Mutations in an antibody Fv against the ubiquitin-like protein ATG12

The target is the ubiquitin-like protein ATG12 from Ascidiacea: EDAKTEDDRPTKVDVLLRPAGDAPILKKKKWQVDSAKTVEWVVGFLRKLLKCEDSDSLFLYVNQAFAPSPDRDIGSLYECFGSDEKLVLHYAKTQAWG
The starting binder is an antibody Fv, with heavy chain H: and light chain L: each numbered sequentially: VH: QVQLQESGPGLVKPSETLSLTCTVSGGSIDDDDNYWGWIRQPPGKGLEWIGSIDVWISRDYNPSLKSRVTISVDTSKNQFSLKMNSMTAADTAVYYCARDDDGDDDDENSQVHHKFAYWGQGTLVTVSS VL: QSALTQPPSVSGAPGQRVAISCTGSSANTRYRNVIHWYQQLPRTAPKLLIYGGNKRPSGVPDRFSGSQSGTSASLVITGLQPEDEADYFCQSNNRRRGIIVFGTGTKVTVL

Backbone model:
């Protein structure tokens, strides 16, 4: 009855989205994201939640330190930078971390 | 105060496609903290999760049904829908739509989990050979 | 097959204590599965009874309680009353796969 128990790679990643700088606070900040989604997809999703205009800037950061590649998948990012069974990503309207 | 109501045919012929709609009132389907699901129950038997949708982010399906199920959303009508292909007598069941609670868990260290706090009345679908 | 097994039925006289087990093989050391419980009265939709393993929604009497350890969860009804005669289902939320599974269901009979 025990299903495949050797596969510990999730197909969902818990993502915690935190604002940085003057970015708006989201009502819902915790999301289950398919591990195959890219950073670019998450930025697009977040732009919809924040109701960004086409001209608005939006930046996504890991550990308040670096912007991951747009085509990097969330599962890979979680494996490298996840902690406490979640991936924390910061979003900002201005490029602030360097 | 959120209310859910299933609608659709009560009778479907074998091999045809079931199409059901859940109409949401007293709340908005595109609220960003909601998770909407379809669950069915064959007469006298248990509950089986069919699939769920977070309007903004994902469609999740029961692996045993995934090949023949599609869940979709029409935000302008405040509705979400179920299509299930290739119906057989084994698919005869009461079909419920349901919604996750808004979530009392705003602890950043806790994890997302889904529970169905709001249910429609259910609609019986009979697959008659 | 269902990943969550419950006894098909339990019974008790009014005032007695009954317990319903929910046993699964979906335990995962990286993601903890949380168990919820539903009560389904005859000819009605299920109603959320216990969530998060042990929490009661508003309006649920305190004679209903839940606990969870490892791959098992338990729903306990103390002070059993005639209106508790219903089917009870557990549900897991496999967070690693985004899969929801209901238990096999337990009919509670009040004697």
């Amino acid at each position: 009855e025990d299903a495949k128990t050797e596969d510990d790679r999730p197909t969902k990643v818990d993502v915690l989205l935190r604002p940085a700088g003057d970015a708006p606070i989201l009502k819902k900040k915790k999301w289950q994201v398919d591990s195959a989604k890219t950073v670019e997809w998450v930025v697009g999703f977040l732009r919809k939640l924040l109701k960004c205009e086409d001209s608005d800037s939006l930046f996504l950061y890991v550990n308040q330190a670096f912007a991951p590649s747009p085509d990097r998948d969330i599962g890979s990012l979680y494996e490298c930078f996840g902690s406490d069974e979640k991936l924390v990503l910061h979003y900002a309207k201005t490029q602030a971390w360097g | 105060q959120v209310q859910l109501q299933e609608s659709g045919p009560g009778l479907v012929k074998p091999s045809e496609t079931l199409s059901l709609t859940c109409t949401v009132s007293g709340g908005s389907i595109d609220d960003d903290d909601n998770y909407w699901g379809w669950i069915r129950q064959p007469p006298g038997k248990g509950l089986e999760w069919i699939g769920s949708i977070d309007v903004w982010i994902s469609r999740d399906y029961n692996p045993s049904l995934k090949s023949r199920v599609t869940i979709s959303v029409d935000t302008s009508k405040n509705q979400f829908s179920l299509k299930m292909n290739s119906m057989t007598a084994a698919d005869t069941a009461v079909y419920y739509c349901a919604r996750d609670d808004d979530g009392d868990d705003d602890d950043e260290n806790s994890q997302v989990h889904h529970k169905f706090a709001y249910w429609g009345q259910g609609t019986l679908v009979t697959v008659s050979s | 097959q269902s990943a969550l097994t419950q006894p098909p039925s339990v019974s008790g006289a009014p005032g007695q204590r009954v317990a319903i087990s929910c046993t699964g093989s979906s335990a995962n050391t990286r993601y903890r599965n949380v168990i919820h419980w539903y009560q389904q009265l005859p000819r009605t939709a299920p109603k959320l009874l216990i969530y998060g393993g042990n929490k009661r929604p508003s309006g649920v009497p305190d004679r209903f309680s839940g606990s969870q350890s490892g791959t098992s969860a338990s729903l306990v009804i103390t002070g059993l009353q005639p209106e508790d005669e219903a089917d009870y289902f557990c549900q897991s939320n496999n967070r690693r796969r985004g899969i929801i599974v209901f238990g096999t269901g337990t009919k509670v009979t009040v004697l």
Every structure and every effect described here is computed by a model, and none has been tested by experiment.

In the first trial, the starting design serves as the running best. Under H:Val112 to Thr, L:Tyr31 to Lys and L:Arg96 to Lys, the interface with the target is predicted to become far weaker, so the starting design stays. H:Val112, in CDR-H3, packs against target Lys30. L:Tyr31, in CDR-L1, covers target Pro10 and Glu85. L:Arg96, in CDR-L3, reaches the backbone of target Asp8 and pairs backbone to backbone with Thr11 and Lys12. The model cannot place the variant reliably, so its new contacts are unknown. Losing the aromatic ring of L:Tyr31 may contribute, though three mutations changed together.

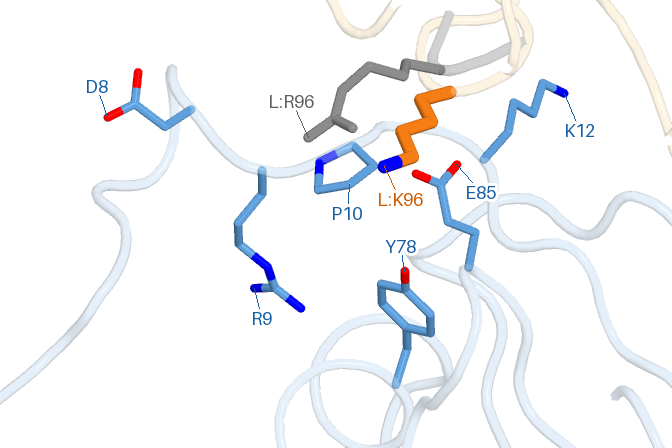
Close-up of L:Arg96 to Lys, with the old side chain gray, the new one orange and target residues Asp8, Arg9, Pro10, Lys12, Tyr78 and Glu85 blue. Dashes in these pictures mark polar contacts in a single prediction; the text follows the consensus of the predictions, so the two can differ.

Model output for the second trial's mutations, H:Asp60 to Glu, H:Asp105 to Thr, H:Asp107 to Leu and H:Glu108 to His: severely impaired binding to the target. The starting design remains the running best. H:Asp60, in CDR-H2, forms a salt bridge with target Lys12. The other three are in CDR-H3, where H:Asp105 pairs with Lys30, H:Asp107 gives Lys30 a backbone hydrogen bond, and H:Glu108 pairs with Arg18 while resting on Leu16. No dependable placement emerges for the variant. A likely factor is the lost negative charge at 105 and 108, opposite basic target residues.

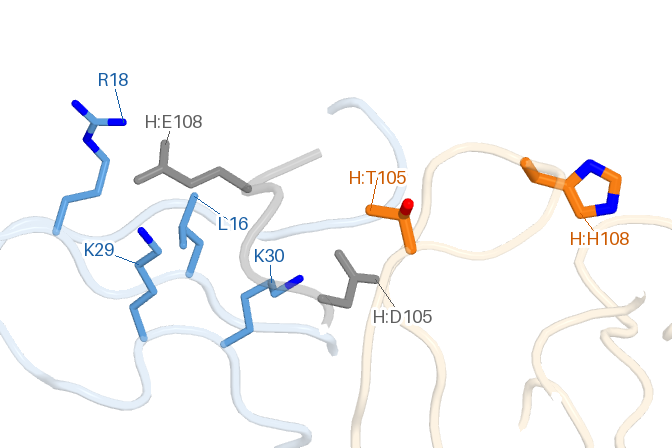
Close-up of H:Glu108 to His and H:Asp105 to Thr, with the variant laid onto the earlier design's pose and target residues Leu16, Arg18, Lys29 and Lys30 shown.

The third trial combines H:Gln111 to Phe, L:Tyr31 to His, L:Arg95 to Gly and L:Gly98 to Arg. As a variant of the running best, this combination is predicted to be a weaker binder of the target, and it is not kept. H:Gln111 hydrogen-bonds to target Glu85, L:Tyr31 packs against Pro10 and Glu85, and L:Arg95 forms a salt bridge with Asp14. L:Gly98 only just reaches Lys12. The variant's own contacts cannot be read with confidence. Arginine at 98 would bring positive charge towards the positive Lys12, which may be part of the problem.

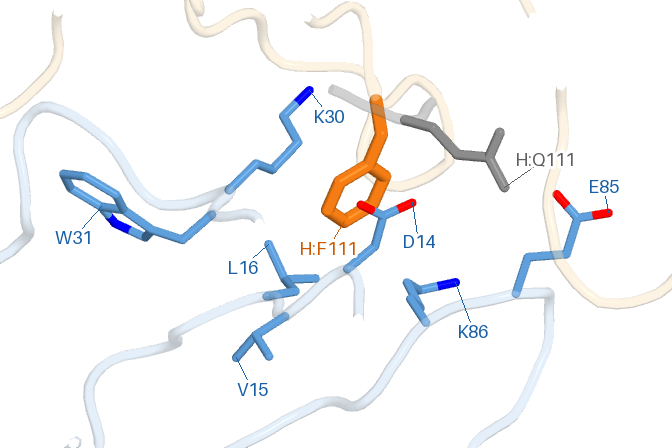
Close-up of H:Gln111 to Phe, with target residues Asp14, Val15, Leu16, Lys30, Trp31, Glu85 and Lys86 shown.

Under the fourth trial's mutations, H:Asp32 to Ala, H:Ile57 to Val and L:Thr29 to Ile, the interface with the target is predicted to become stronger. All three carry forward in a new running best. H:Ala32, in CDR-H1, stays at the edge of the contact near target Lys28 and Trp31. H:Val57, in CDR-H2, still packs against Trp31, Val33 and Phe45 but gives up Trp41. Residue L:29 touches nothing steadily before or after. H:Ser110 gains a backbone hydrogen bond to Lys30, while some packing by H:Gln111, L:Tyr31 and L:Arg96 disappears. Valine keeps a nonpolar side chain on a nonpolar patch, but the contacts do not really explain the gain.

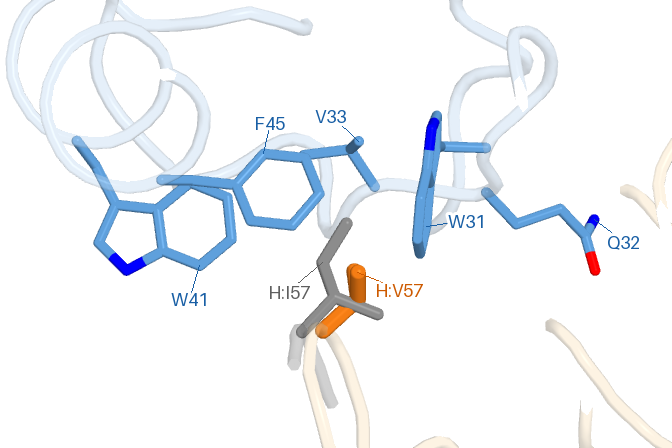
Close-up of H:Ile57 to Val, with target residues Trp31, Gln32, Val33, Trp41 and Phe45 shown.

Model output for the fifth trial's mutations, H:Ala32 back to Asp, H:Trp56 to Gln, H:Gln111 to Arg and L:Arg95 to Glu: impaired binding to the target. The running best stands. H:Trp56 had packed against target Phe45, Lys48 and Leu49; H:Gln56 makes only slight contact with Trp41 and Phe45. H:Arg111 gains salt bridges with Asp14 and Glu85, but L:Glu95 loses the one L:Arg95 made with Asp14, keeping just a backbone hydrogen bond to Gln32. H:Asp32 stays peripheral, and H:Asp33 loses its salt bridge with Lys27. Placing glutamate near the like-charged Asp14 is one plausible cost.

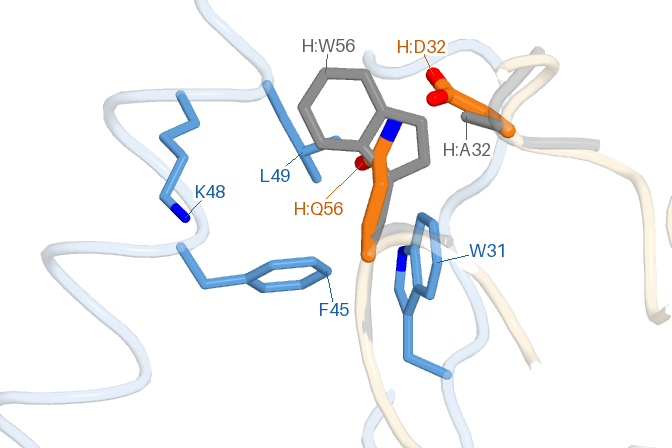
Close-up of H:Trp56 to Gln and H:Ala32 to Asp, with target residues Trp31, Phe45, Lys48 and Leu49 shown.

The sixth trial brings H:Asp107 to Gly, H:Ser110 to Thr and L:Gly98 to Lys. As a variant of the running best, this design is predicted to be a far weaker binder of the target, and it is dropped. H:Asp107 and H:Ser110 both give target Lys30 backbone hydrogen bonds, and H:Ser110 adds one through its side chain. L:Gly98 lies at the margin, close to Lys12. The model offers no trustworthy picture of what replaces these contacts. As with arginine at 98, lysine there may repel Lys12, though the trial cannot isolate it.

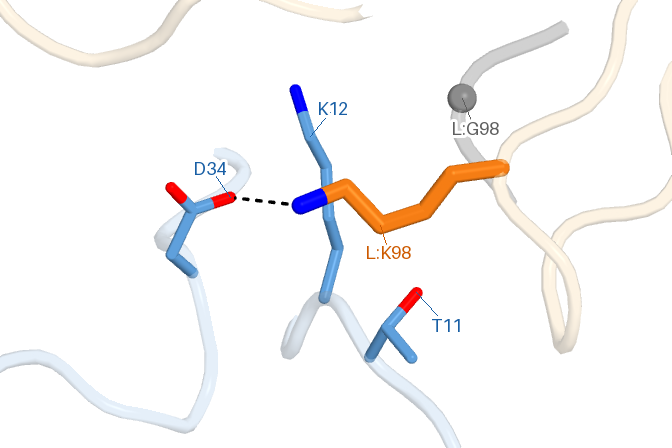
Close-up of L:Gly98 to Lys, with target residues Thr11, Lys12 and Asp34 shown.

Under the seventh trial's mutations, H:Asp60 to Pro, H:Ser110 to Asp and L:Arg95 to Met, the interface with the target is predicted to become much weaker. The running best is unchanged. H:Asp60 holds target Lys12 by a salt bridge while sitting near the like-charged Asp34. H:Ser110 hydrogen-bonds to Lys30, and L:Arg95 pairs with Asp14. How the new side chains sit is too uncertain to describe. Proline cannot supply the charge that H:Asp60 offers Lys12, a plausible contributor.

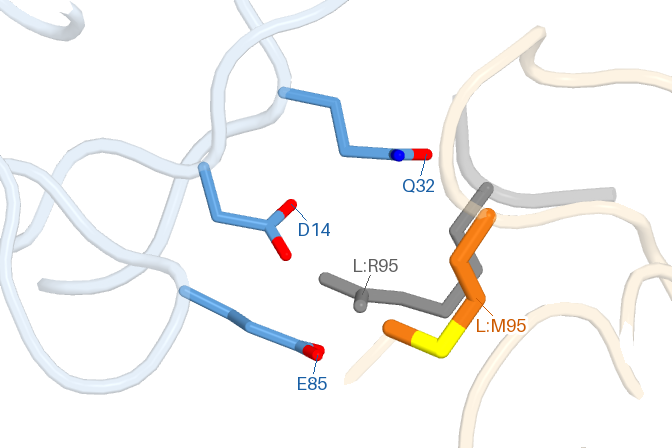
Close-up of L:Arg95 to Met, with the variant laid onto the earlier design's pose and target residues Asp14, Gln32 and Glu85 shown.

Model output for the eighth trial's mutations, H:Asp33 to Tyr, H:Val57 back to Ile, H:Asp60 to Tyr and L:Arg95 to Val: greatly impaired binding to the target. None is retained. In the running best, H:Asp33 forms a salt bridge with target Lys27, H:Val57 lies on Trp31, Val33 and Phe45, H:Asp60 pairs with Lys12, and L:Arg95 pairs with Asp14. The variant's arrangement is unresolved. Tyrosine at 60 again removes the charge facing Lys12, which may matter, but the four effects cannot be separated.

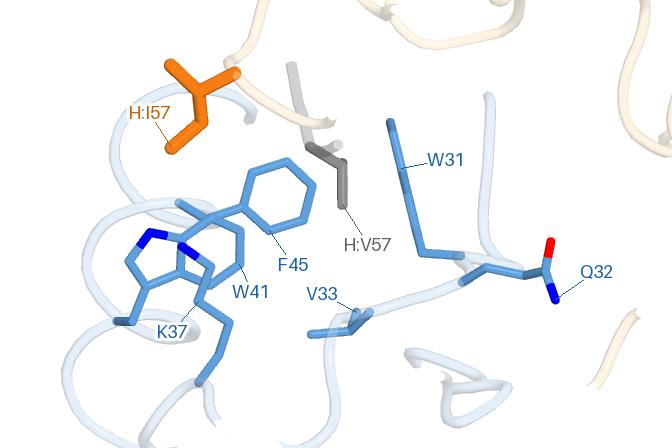
Close-up of H:Val57 to Ile, with the variant laid onto the earlier design's pose and target residues Trp31, Gln32, Val33, Lys37, Trp41 and Phe45 shown.

The ninth trial joins H:Asp54 to Glu, H:Asp107 to Phe and L:Arg96 to Ile. As a variant of the running best, this combination is predicted to be a much weaker binder of the target, so it goes no further. H:Asp54, in CDR-H2, forms a salt bridge with target Lys28, and glutamate would keep its charge. H:Asp107 contacts Lys30 through its backbone. L:Arg96 packs against Pro10, hydrogen-bonds to the backbone of Asp8 and pairs by backbone with Thr11 and Lys12. With no reliable view of the new contacts, the cause stays open.

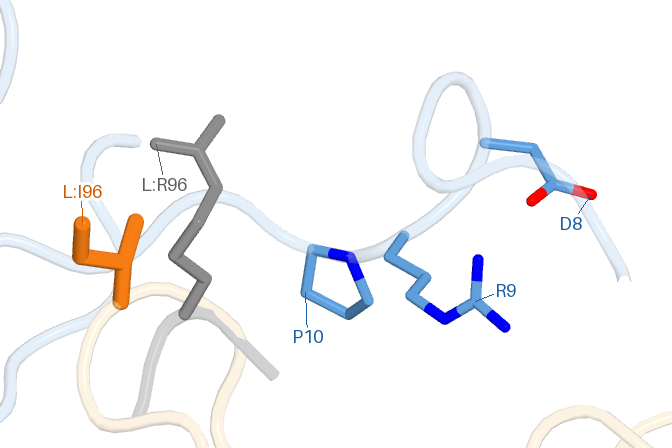
Close-up of L:Arg96 to Ile, with target residues Asp8, Arg9 and Pro10 shown.

Under the tenth trial's mutations, H:Asp60 to Arg, H:Asn109 to Glu and L:Arg96 to Thr, the interface with the target is predicted to become far weaker. The running best holds. H:Asp60 is the salt-bridge partner of target Lys12, H:Asn109 sits loosely near Lys86, and L:Arg96 holds the Asp8 to Lys12 stretch. The variant cannot be positioned with confidence. Arginine at 60 would set positive charge against Lys12, a likely though unisolated penalty.

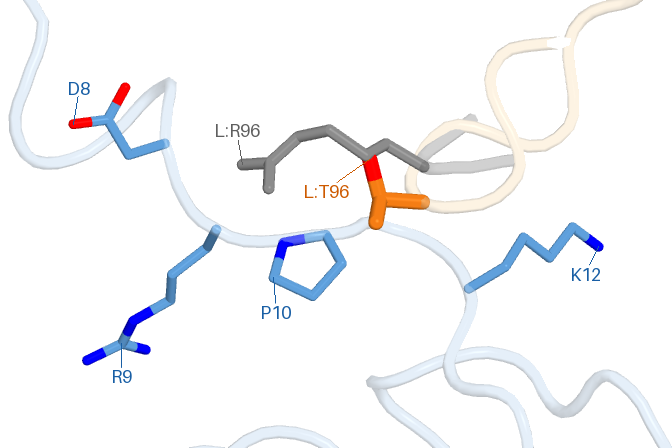
Close-up of L:Arg96 to Thr, with target residues Asp8, Arg9, Pro10 and Lys12 shown.

Model output for the eleventh trial's mutations, H:Asp54 to Gln, H:Trp56 to Gly and H:Ser110 to Phe: improved binding to the target. All three enter the new running best. H:Gln54 trades the salt bridge with target Lys28 for packing against Trp31. H:Gly56 gives up most of the tryptophan's contact with the helix around Phe45 and Leu49. H:Phe110 swaps hydrogen bonds to Lys30 for broad packing over Asp14, Val15, Leu16, Lys30 and Lys86, and L:Arg32 gains a salt bridge with Asp84. The large aromatic side chain covering nonpolar Val15 and Leu16 probably helps, though the mutations arrive together.

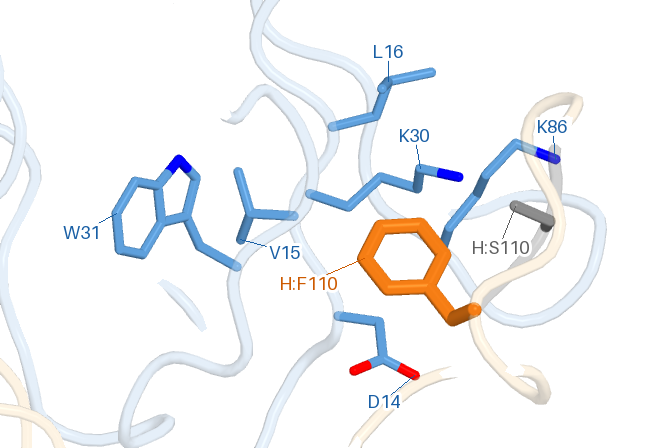
Close-up of H:Ser110 to Phe, with the old binder laid onto the new pose and target residues Asp14, Val15, Leu16, Lys30, Trp31 and Lys86 shown.

The twelfth trial makes H:Asp60 to Thr, H:Asp107 to Asn and H:His114 to Val. As a variant of the running best, this design is predicted to be a far weaker binder of the target, and it is set aside. H:Thr60 still packs against target Lys12 and hydrogen-bonds to it, but the salt bridge is gone. H:Asn107 keeps the backbone hydrogen bond to Lys30. H:Val114 loses the histidine's packing against Gln32. The missing charge at 60 may contribute, yet these modest changes hardly account for so large a drop.

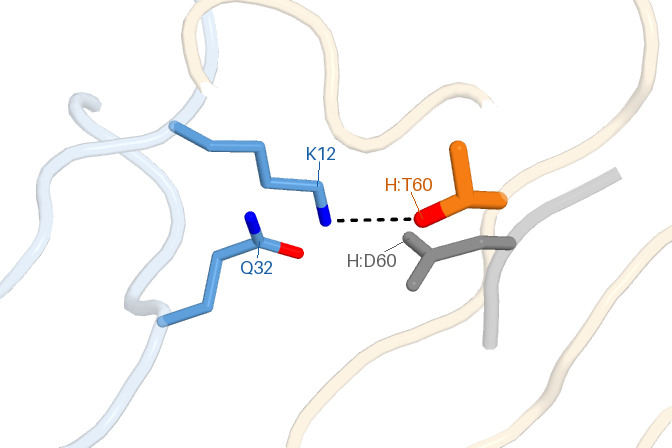
Close-up of H:Asp60 to Thr, with target residues Lys12 and Gln32 shown.

Under the thirteenth trial's mutations, H:Asp104 to Glu, L:Arg95 to Pro and L:Arg97 to Asn, the interface with the target is predicted to become neither clearly stronger nor clearly weaker. The running best is kept. H:Glu104 newly packs against target Lys28 and hydrogen-bonds to the backbone of Lys29. Against that, L:Pro95 loses the salt bridge with Asp14, and L:Asn97 loses one with Asp7. H:His113 gains a hydrogen bond to Asp14, while H:Gln54 and H:Val57 stop packing against Trp31. Gains and losses may simply offset each other.

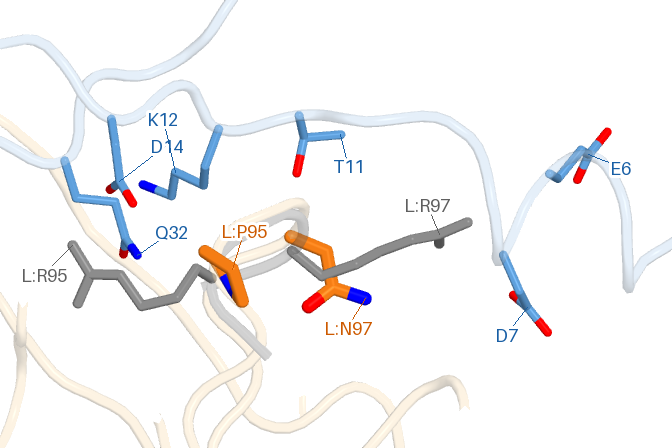
Close-up of L:Arg97 to Asn and L:Arg95 to Pro, with target residues Glu6, Asp7, Thr11, Lys12, Asp14 and Gln32 shown.

Model output for the fourteenth trial's mutations, H:Gln54 to Arg, H:Gly56 to Lys, H:Asp102 to Gln and L:Arg30 to Gly: severely impaired binding to the target. The running best survives intact. H:Arg54 still packs against target Trp31, but H:Lys56 loses even the glycine's light contact with Trp41 and Phe45. H:Gln102 gains a backbone hydrogen bond to Lys28, and L:30 is out of contact either way. Elsewhere, H:Asp33 loses its salt bridge with Lys27. A charged lysine probably suits the aromatic surface near 56 poorly.

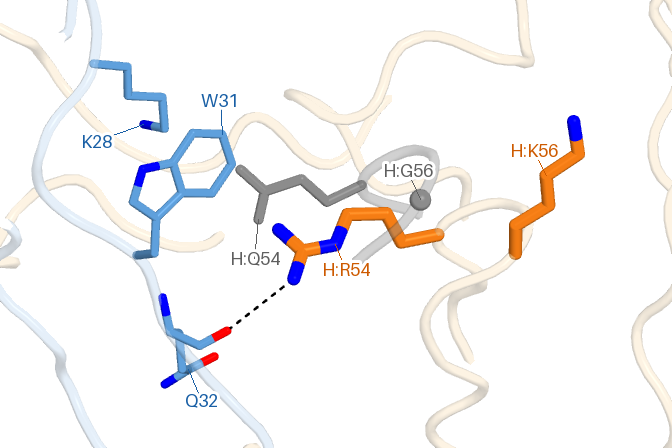
Close-up of H:Gln54 to Arg and H:Gly56 to Lys, with target residues Lys28, Trp31 and Gln32 shown.

The fifteenth trial introduces H:Asp60 to Met, H:Asn109 to Tyr, H:Phe110 to Pro and L:Arg32 to Pro. As a variant of the running best, this combination is predicted to be a far weaker binder of the target, and it is discarded. H:Met60 merely grazes target Lys12 and Gln32. H:Pro110 loses all the phenylalanine's packing, and L:Pro32 loses salt bridges with Asp84 and Glu85. H:Tyr109 makes no steady contact. New hydrogen bonds from H:Tyr35 to Gln32 and from the backbone of H:Arg59 to Lys12 do not compensate. Losing the aromatic surface at 110 is a plausible part of the cost.

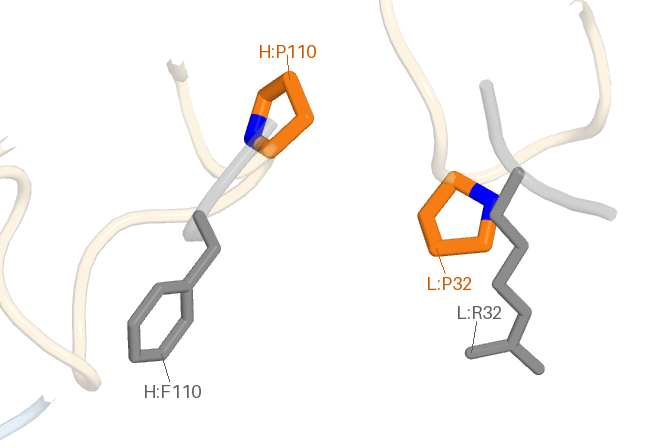
Close-up of H:Phe110 to Pro and L:Arg32 to Pro, with the old binder laid onto the new pose and no target residue close enough to be drawn.

Under the sixteenth trial's mutations, H:Asp33 to Tyr, H:Gln111 to Pro, H:His113 to Ser and L:Arg96 to Ile, the interface with the target is predicted to become stronger. All four join the new running best. H:Tyr33 gives up the salt bridge with target Lys27 but packs against Lys27, Lys28, Trp31 and Leu49 and adds a backbone hydrogen bond to Lys28. L:Ile96 loses the arginine's side-chain hydrogen bonds to the backbone of Asp7 and Asp8, yet keeps Pro10 and the backbone pairing with Thr11. H:Pro111 has only slight contact, and H:Ser113 has none. The broad aromatic contact of H:Tyr33 probably helps; the same tyrosine and isoleucine each sat in a losing combination earlier, so context matters.

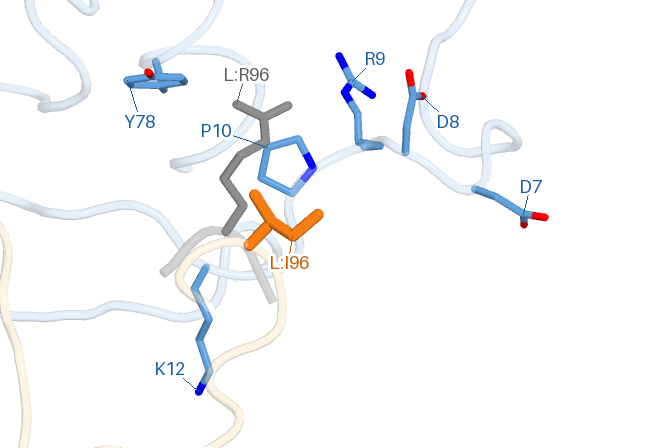
Close-up of L:Arg96 to Ile, with target residues Asp7, Asp8, Arg9, Pro10, Lys12 and Tyr78 shown.

Model output for the seventeenth trial's mutations, H:Gln54 to Leu, H:Asp106 to Ala and L:Arg32 to Lys: impaired binding to the target. The running best is retained. H:Leu54 and H:Ala106 lose the slight contacts their predecessors had with target Trp31 and Lys29. L:Lys32 packs against Glu85 and gains a backbone hydrogen bond to it. Meanwhile H:Ala32 no longer packs against Trp31 and Phe45, and H:Tyr33 loses its backbone hydrogen bond to Lys28. Those CDR-H1 losses may outweigh the gain at Glu85.

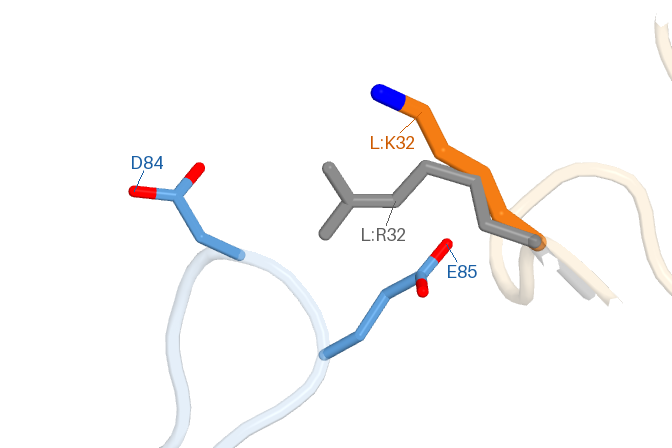
Close-up of L:Arg32 to Lys, with target residues Asp84 and Glu85 shown.

The overall best is the design from the sixteenth trial, predicted to bind far better than the start, with moderate confidence in its modelled interface: VH: QVQLQESGPGLVKPSETLSLTCTVSGGSIDDAYNYWGWIRQPPGKGLEWIGSIQVGVSRDYNPSLKSRVTISVDTSKNQFSLKMNSMTAADTAVYYCARDDDGDDDDENFPVSHKFAYWGQGTLVTVSS VL: QSALTQPPSVSGAPGQRVAISCTGSSANIRYRNVIHWYQQLPRTAPKLLIYGGNKRPSGVPDRFSGSQSGTSASLVITGLQPEDEADYFCQSNNRIRGIIVFGTGTKVTVL

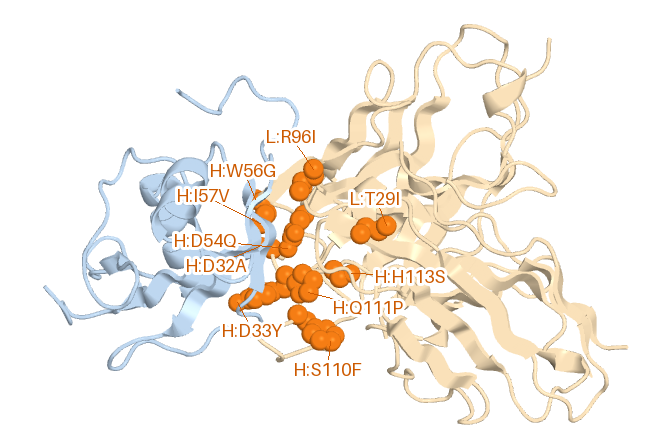
The whole final complex, with the target pale blue, the binder pale orange and the side chains that differ from the start shown as orange spheres.

What the predictions favor is a binder that matches a basic strip, a nonpolar patch and a few acidic spots on this target. For the basic residues, acidic side chains at H:60 and H:108 face Lys12 and Arg18, with H:108 also reaching Lys29. Every replacement of H:Asp60 loses, even glutamate, though always alongside other mutations. H:Asp107 is similar: all four replacements fall in losing trials, although its contact with Lys30 is through the backbone, so the reason is unclear.

For the nonpolar patch around Trp31, Phe45 and Leu49, the final design uses H:Ala32, H:Tyr33 and H:Val57. A large aromatic residue at H:110 arrives with a gain, while threonine, aspartate and proline there all sit in losing combinations. At H:56, glycine is accepted, while glutamine and lysine appear only in losing trials.

On the light chain, L:Tyr31 packs against Glu85, and both lysine and histidine there coincide with losses. L:Arg95 suits Asp14 and Glu85, but proline in its place once left the prediction about level, so it looks useful rather than essential. L:96 tolerates isoleucine in the final setting, where the backbone pairing with Thr11 persists. What to avoid is positive charge at L:98 or H:60, close to Lys12, and negative charge at L:95, close to Asp14. Since mutations were nearly always tested in groups, these are leanings for single positions, not settled rules.